# Shaping a nanobody against a PadR family regulator

Our target is a PadR family transcriptional regulator from Actinomycetes, or possibly one domain of it. The site is mostly helical, taking in two main stretches and a short loop, and it mixes charged side chains with leucines and alanines.

The target sequence: MDSDRRAQWLRGVLAPCVLALLARRESYGYELARELAAAGLGEIPGGTLYPLLLRLERDHLVESVWREGTTGPARKYYRATTAGRRALRELTADWEVFSRGVASILGKGQA

The starting nanobody: EVQLVESGGGVVQPGGSLRLSCVASRIDVGFKHIAWYRQTPGNQRDWLATIGSRGSRDYADSVKGRFTVSRDNAKNTVYLQMNSLRPEDTALYYCRDVFGGYWGQGTLVTVSS

Computed backbone of the complex, before any changes:
């Protein structure tokens, strides 16, 4: 997939994706970027990912803690809050309806 | 442009009640996560409550049991019902479209005898 197209399509869903990863387990920015890439969503720049994490934290959908490293500096870990998990369920339900609609329309154009 | 306009603030005695309104334009509050915050001078905005796109409601511990968030889709309005008000509830109150990133201008609540 073209990287510009992927980025355009991802703008609307990156927040739910990050929230879903953090609902599974706490994580930090570099690890989140690796997980998103492994899922086929491409390389997410730090200039996109870190501002998103800050917005999610400001809006009480995630929370953070500094954990001391044994061999390096402390890292800022994030995890979903209870409110974040509820928001994720609602966003996921909305996405399921929306994505089926898109797939239906795109399928008709192939005829 | 998207606008969120808060109203309903005022002066009330301790133990009193107020209902704040957040009227939206150019977005449909029935499909949004809308949150309430408050701010005292020199401090960051504190999150109070959120009503989700499907009706879930979440509250900060400091207001749980005293404040209720609700929505009237026909009026495109989100409400914050504030009961058992205390002097420490004195603040500028904001609503926010969480995922759209928009803020209102705020409405002032003063709780004093």
């Amino acid at each position: 997939m073209d990287s510009d197209r992927r980025a355009q399509w991802l703008r609307g869903v990156l927040a739910p994706c990050v929230l879903a990863l953090l609902a599974r387990r706490e994580s930090y920015g570099y690890e989140l970027a690796r997980e998103l890439a492994a899922a086929g969503l491409g390389e997410i720049p730090g200039g996109t990912l870190y501002p998103l994490l800050l917005r999610l934290e400001r809006d009480h959908l995630v929370e953070s803690v500094w954990r001391e490293g044994t061999t390096g500096p402390a890292r800022k870990y994030y995890r979903a809050t209870t409110a974040g998990r509820r928001a994720l369920r609602e966003l996921t339900a909305d996405w399921e309806v929306f994505s089926r609609g898109v797939a239906s329309i795109l399928g008709k154009g192939q005829a | 442009e998207v606008q969120l306009v808060e109203s309903g603030g005022g002066v009330v005695q301790p133990g009193g009640s107020l209902r704040l309104s957040c009227v939206a334009s150019r977005i449909d509050v029935g499909f949004k996560h809308i949150a309430w915050y408050r701010q005292t001078p020199g401090n960051q905005r504190d999150w109070l409550a959120t009503i989700g796109s499907r009706g879930s409601r979440d509250y900060a511990d400091s207001v749980k049991g005293r404040f209720t968030v609700s929505r009237d889709n026909a009026k495109n309005t989100v409400y914050l019902q504030m009961n058992s008000l205390r002097p420490e509830d004195t603040a500028l109150y904001y609503c926010r479209d969480v995922f759209g990133g928009y803020w209102g201008q705020g409405t002032l609540v003063t709780v004093s005898s």

Every structure and binding effect here is predicted by computer, and none is measured in the laboratory. Numbering runs sequentially along each chain and follows no antibody scheme. Mutations are always in the nanobody, and we compare each variant with the baseline, the best design so far. Our first baseline is the starting nanobody, which has no reliably modelled position on the target.

## 1. S53R and R96P

We begin with S53R in CDR2 and R96P in CDR3, a pair predicted to impair binding. One mutation adds a long, positive side chain, while the other removes one and constrains the backbone. Neither design docks convincingly, so we cannot trace the loss to a contact or to either mutation.

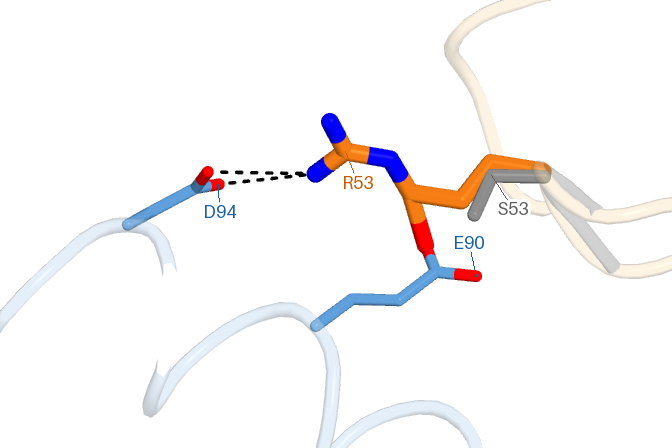
S53R near target E90 and D94, with the old binder laid onto the new pose; in close-ups, old side chains are gray, new ones orange and target residues blue. Here and below, any dashes link polar atoms that lie close in one sampled model; a bond that most other predictions lack is treated as absent in the text.

## 2. S56D

Staying in CDR2, S56D is predicted to impair binding. A small, neutral serine becomes a negatively charged aspartate. The nanobody's placement is uncertain both before and after, which leaves the cause open.

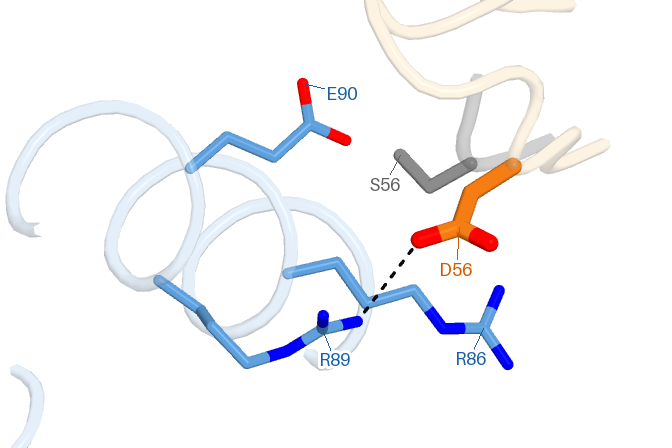
S56D with target R86, R89 and E90.

## 3. V98I

For V98I, in CDR3, predicted binding is essentially unchanged. The slightly longer isoleucine rests against target D59, whereas the valine design offers no dependable contacts to compare. We get a pose without a clear gain, so we keep the valine.

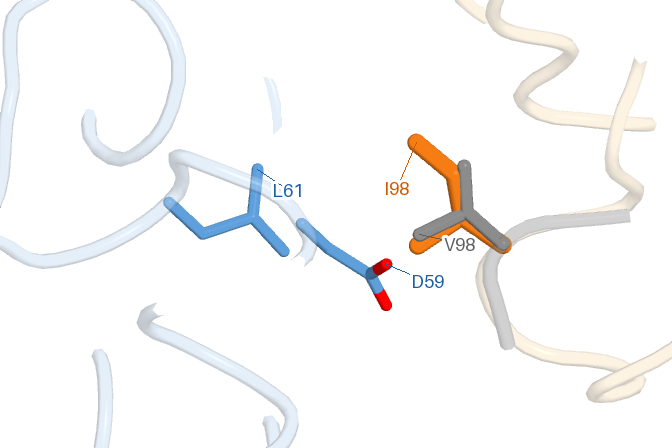
V98I with target D59 and L61.

## 4. D58E

Next comes D58E in the nanobody's CDR2, and it is predicted to impair binding. Glutamate keeps the negative charge but holds it one carbon farther out. With no trustworthy pose for either design, we cannot say why that matters.

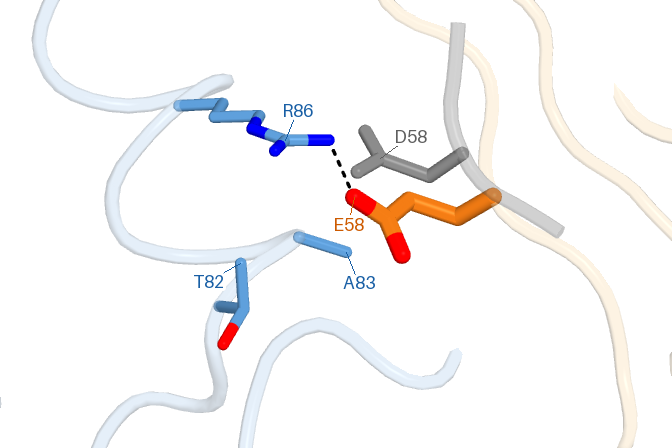
D58E with target T82, A83 and R86.

## 5. G52E and S53N

Together, the CDR2 mutations G52E and S53N are predicted to impair binding. They enlarge adjacent residues, add a charge and remove a flexible glycine. Any of these could be costly, but the docking remains too uncertain to tell.

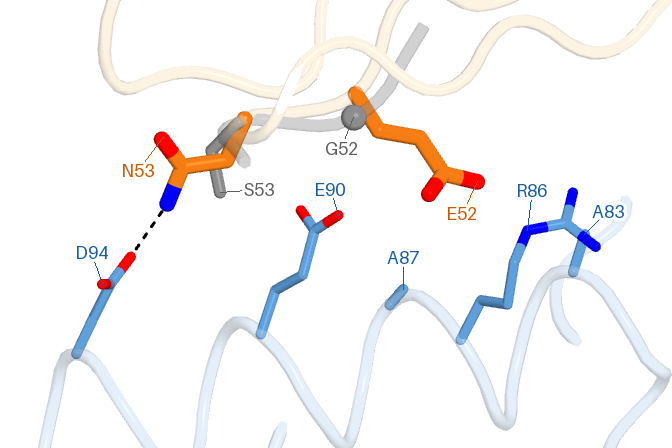
G52E and S53N with target A83, R86, A87, E90 and D94.

## 6. R54M

R54M, also in CDR2, is predicted to impair binding. Methionine retains much of arginine's length while giving up its charge and hydrogen-bond donors. Again, no reliable contacts are available to explain the result.

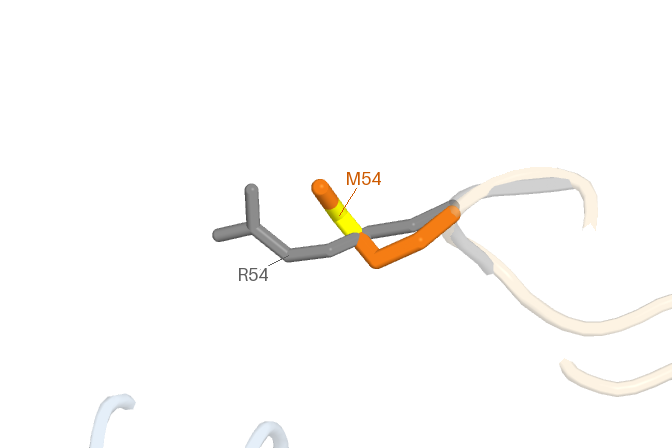
R54M, with the old binder laid onto the new pose and no target residue near enough to draw.

## 7. H33F and G101Y

Now take H33F in CDR1 with G101Y in CDR3, which are predicted to improve binding. Where the baseline has no settled position, this variant does. Its F33 lies against target A87, E90 and L91, and its Y101 leans on target R55.

Alanine and leucine offer a phenyl ring a nonpolar surface, and tyrosine can lie along an arginine side chain. Both fits are plausible, though we cannot divide the credit. The pair carries forward as our new baseline.

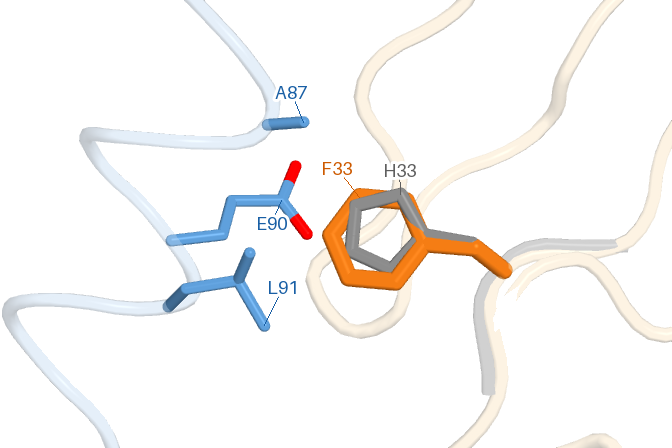
H33F with target A87, E90 and L91.

## 8. R96Y

On this baseline, R96Y in CDR3 is predicted to improve binding. The arginine presses against target D59 and forms a salt bridge with it, while the tyrosine only grazes D59. Elsewhere, the nanobody's F33 loses its contact with target E90, and its S53 loses a hydrogen bond to that residue.

These losses do not explain a gain. Perhaps a neutral ring sits more comfortably than arginine near the target's positive R58. Y96 joins the baseline.

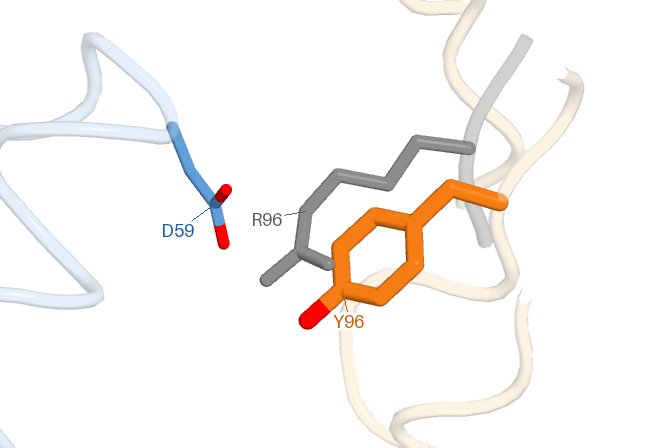
R96Y with target D59.

## 9. R54I and R57Y

Back in CDR2, R54I with R57Y is predicted to impair binding severely. In the baseline, R54 forms a salt bridge with target D94, lies along E90 and A93, and shares a backbone hydrogen bond with E90. The nanobody's R57 merely brushes target R86.

The variant no longer docks reliably. Isoleucine cannot make that salt bridge, so it is a natural suspect, but the tyrosine may contribute too.

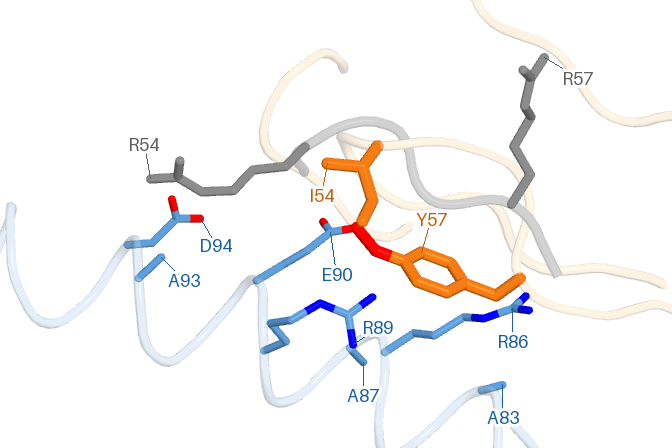
R54I and R57Y with target residues including R86, E90, A93 and D94.

## 10. F33Y

A single added hydroxyl, F33Y in CDR1, is predicted to impair binding sharply. The phenylalanine nestles against target A87 and L91, but with tyrosine no credible pose remains. A likely reading is that this nonpolar patch offers the hydroxyl too little room or no hydrogen-bond partner.

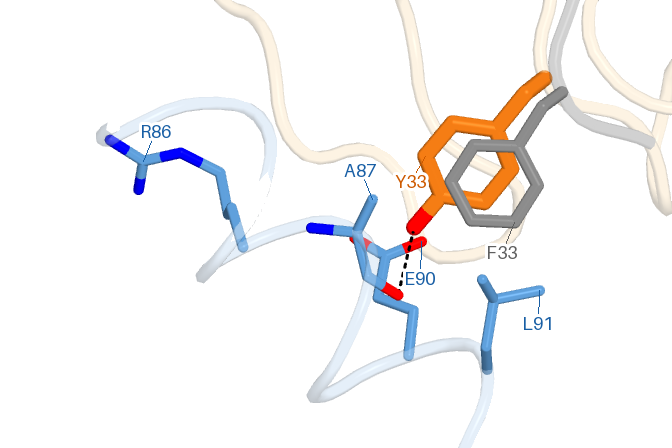
F33Y with target R86, A87, E90 and L91.

## 11. Y96E

The prediction for Y96E, in CDR3, is impaired binding. Tyrosine's light touch on target D59 gives way to a salt bridge with target R58, but the glutamate also sits close to D59's negative charge.

Other contacts shift as well. The nanobody's F33 regains target E90, and its framework residue Y37 meets target R58 and D59. Meanwhile, CDR2 loses the hydrogen bond from S53 to target D94, the contact of R54 with A93, and the backbone hydrogen bond between S56 and E90. Repulsion and a looser CDR2 may outweigh the new bridge.

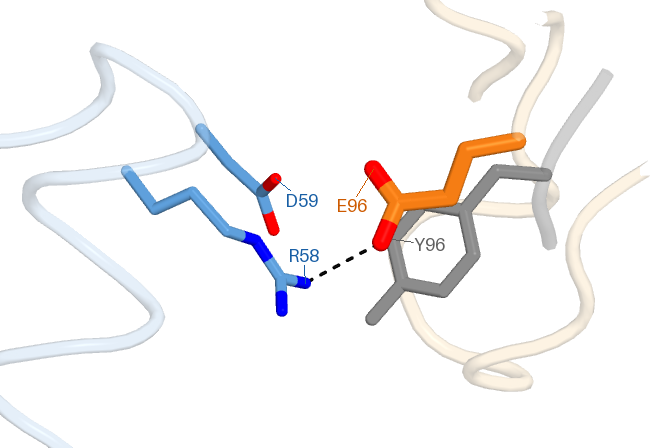
Y96E with target R58 and D59.

## 12. R54E and G55F

Combining R54E and G55F in CDR2 is predicted to impair binding greatly. The baseline's R54 pairs with target D94 and lies against E90 and A93, while G55 just reaches E90. In the variant, the pose becomes unreliable.

Glutamate would bring negative charge to an acidic surface, and phenylalanine could crowd the loop. Either might account for the loss.

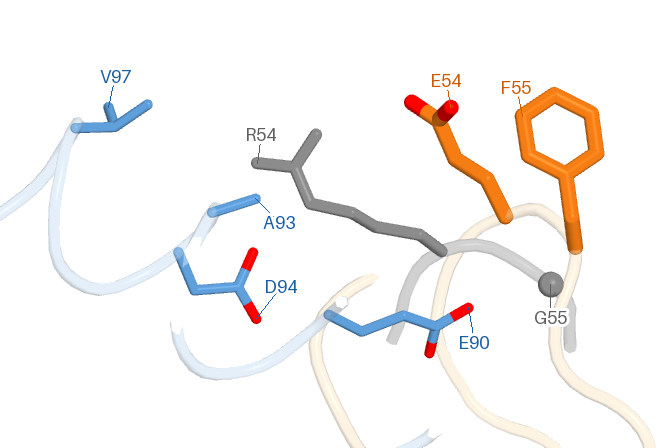
R54E and G55F with target E90, A93, D94 and V97, the variant laid onto the baseline's pose.

## 13. S53N and V98H

With S53N in CDR2 and V98H in CDR3, binding is predicted to be heavily impaired. The baseline's S53 hydrogen-bonds to target D94 and has a backbone hydrogen bond with E90, while V98 rests on target D59. The variant cannot be placed with confidence.

Asparagine can form hydrogen bonds too, but may be too large here. Since histidine arrives with it, that remains a guess.

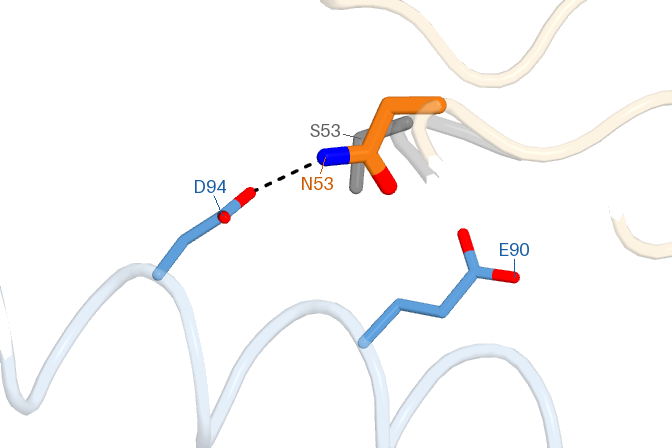
S53N with target E90 and D94.

## 14. Y96V

Y96V, in CDR3, is predicted to impair binding drastically. Although the tyrosine makes only glancing contact with target D59, the valine variant has no dependable pose. So slight a contact cannot explain so large an effect. The bigger side chain may help support the loop's shape.

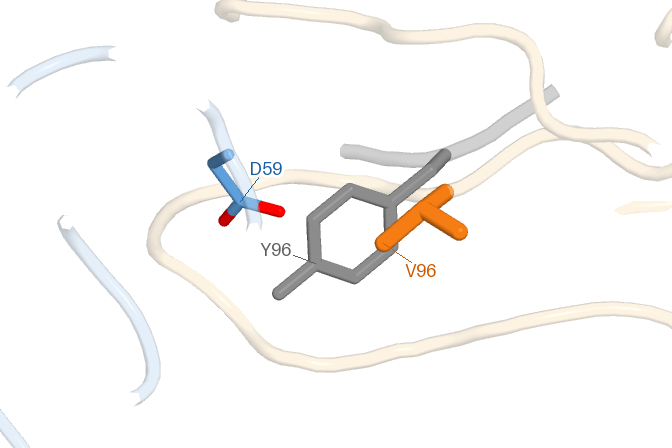
Y96V with target D59.

## 15. V98K

Nearby in CDR3, V98K is predicted to impair binding. Lysine keeps valine's contact with target D59 and adds a hydrogen bond to its backbone, but forms no salt bridge. Over in CDR2, S56 loses touch with target R86. Perhaps the new bond does not repay the cost of confining a flexible, charged side chain.

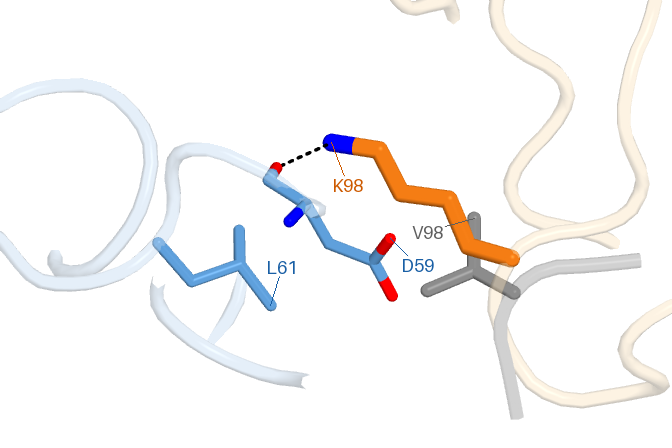
V98K with target D59 and L61.

## 16. S56F

S56F, in CDR2, is predicted to improve binding substantially. The serine touches target R86 and hydrogen-bonds to E90. Phenylalanine gives up that side-chain bond, keeps the backbone hydrogen bond with E90, and spreads across target A83, R86, A87 and E90. The nanobody's F33 also regains E90, and its Y37 now touches and hydrogen-bonds to target R58.

The ring probably gains by covering the alanines and the nonpolar stems of their charged neighbors, something serine and the earlier aspartate cannot do well. We keep F56.

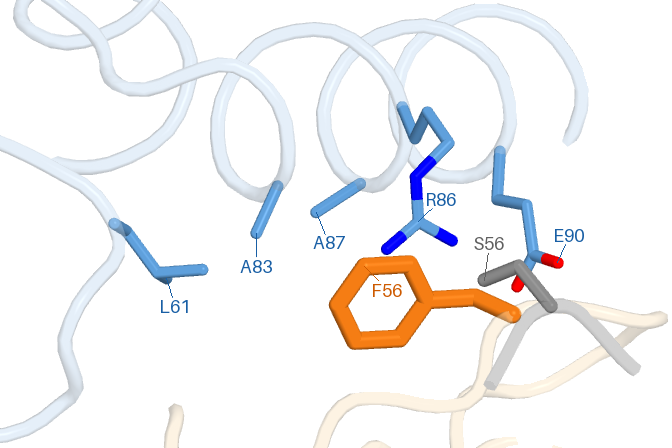
S56F with target L61, A83, R86, A87 and E90.

## The resulting design

The best design carries H33F, S56F, R96Y and G101Y. It is predicted to bind far better than the start, although its modelled interface is only moderately certain.

Its sequence: EVQLVESGGGVVQPGGSLRLSCVASRIDVGFKFIAWYRQTPGNQRDWLATIGSRGFRDYADSVKGRFTVSRDNAKNTVYLQMNSLRPEDTALYYCYDVFGYYWGQGTLVTVSS

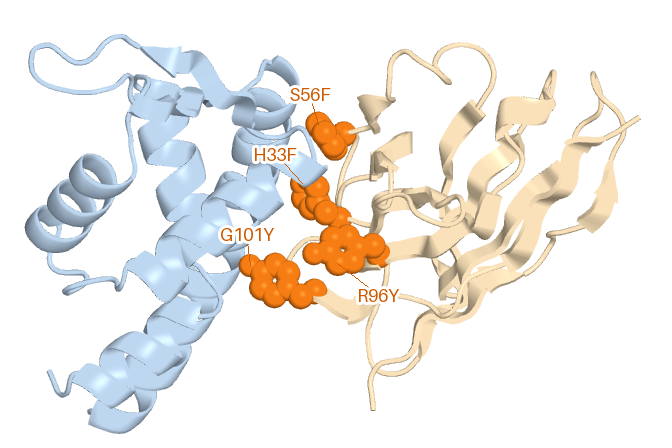
The final complex, with the target pale blue, the binder pale orange and the side chains that differ from the start as orange spheres.

## What this target wants from a binder

The predictions favor nonpolar rings against the target helix running from A83 to L91, supplied here by the nanobody's F33 and F56. The nanobody's F99, never varied, adds nonpolar contact with target A15, L61 and L91.

Beside these rings, the models favor polar partners for the target's charges. In CDR2, the small S53 hydrogen-bonds to target E90 and D94, the positive R54 pairs with D94, and the negative D58 pairs with R86 and hydrogen-bonds to H60. The loop also makes backbone hydrogen bonds with target E90 and R86.

Around target R55, R58 and D59, the predictions favor neutral side chains. In the final model, the nanobody's Y96 and Y37 hydrogen-bond to R58, Y101 lies on R55, and the compact V98 rests on D59. Framework W47 sits against target H60.

On the nanobody, the predictions argue against tyrosine at 33, removing the arginine at 54, aspartate at 56, glutamate at 58, a charge or valine at 96, and lysine at 98. A new salt bridge or hydrogen bond alone does not guarantee better predicted binding, so look also at the neighboring charges and at what the other loops give up.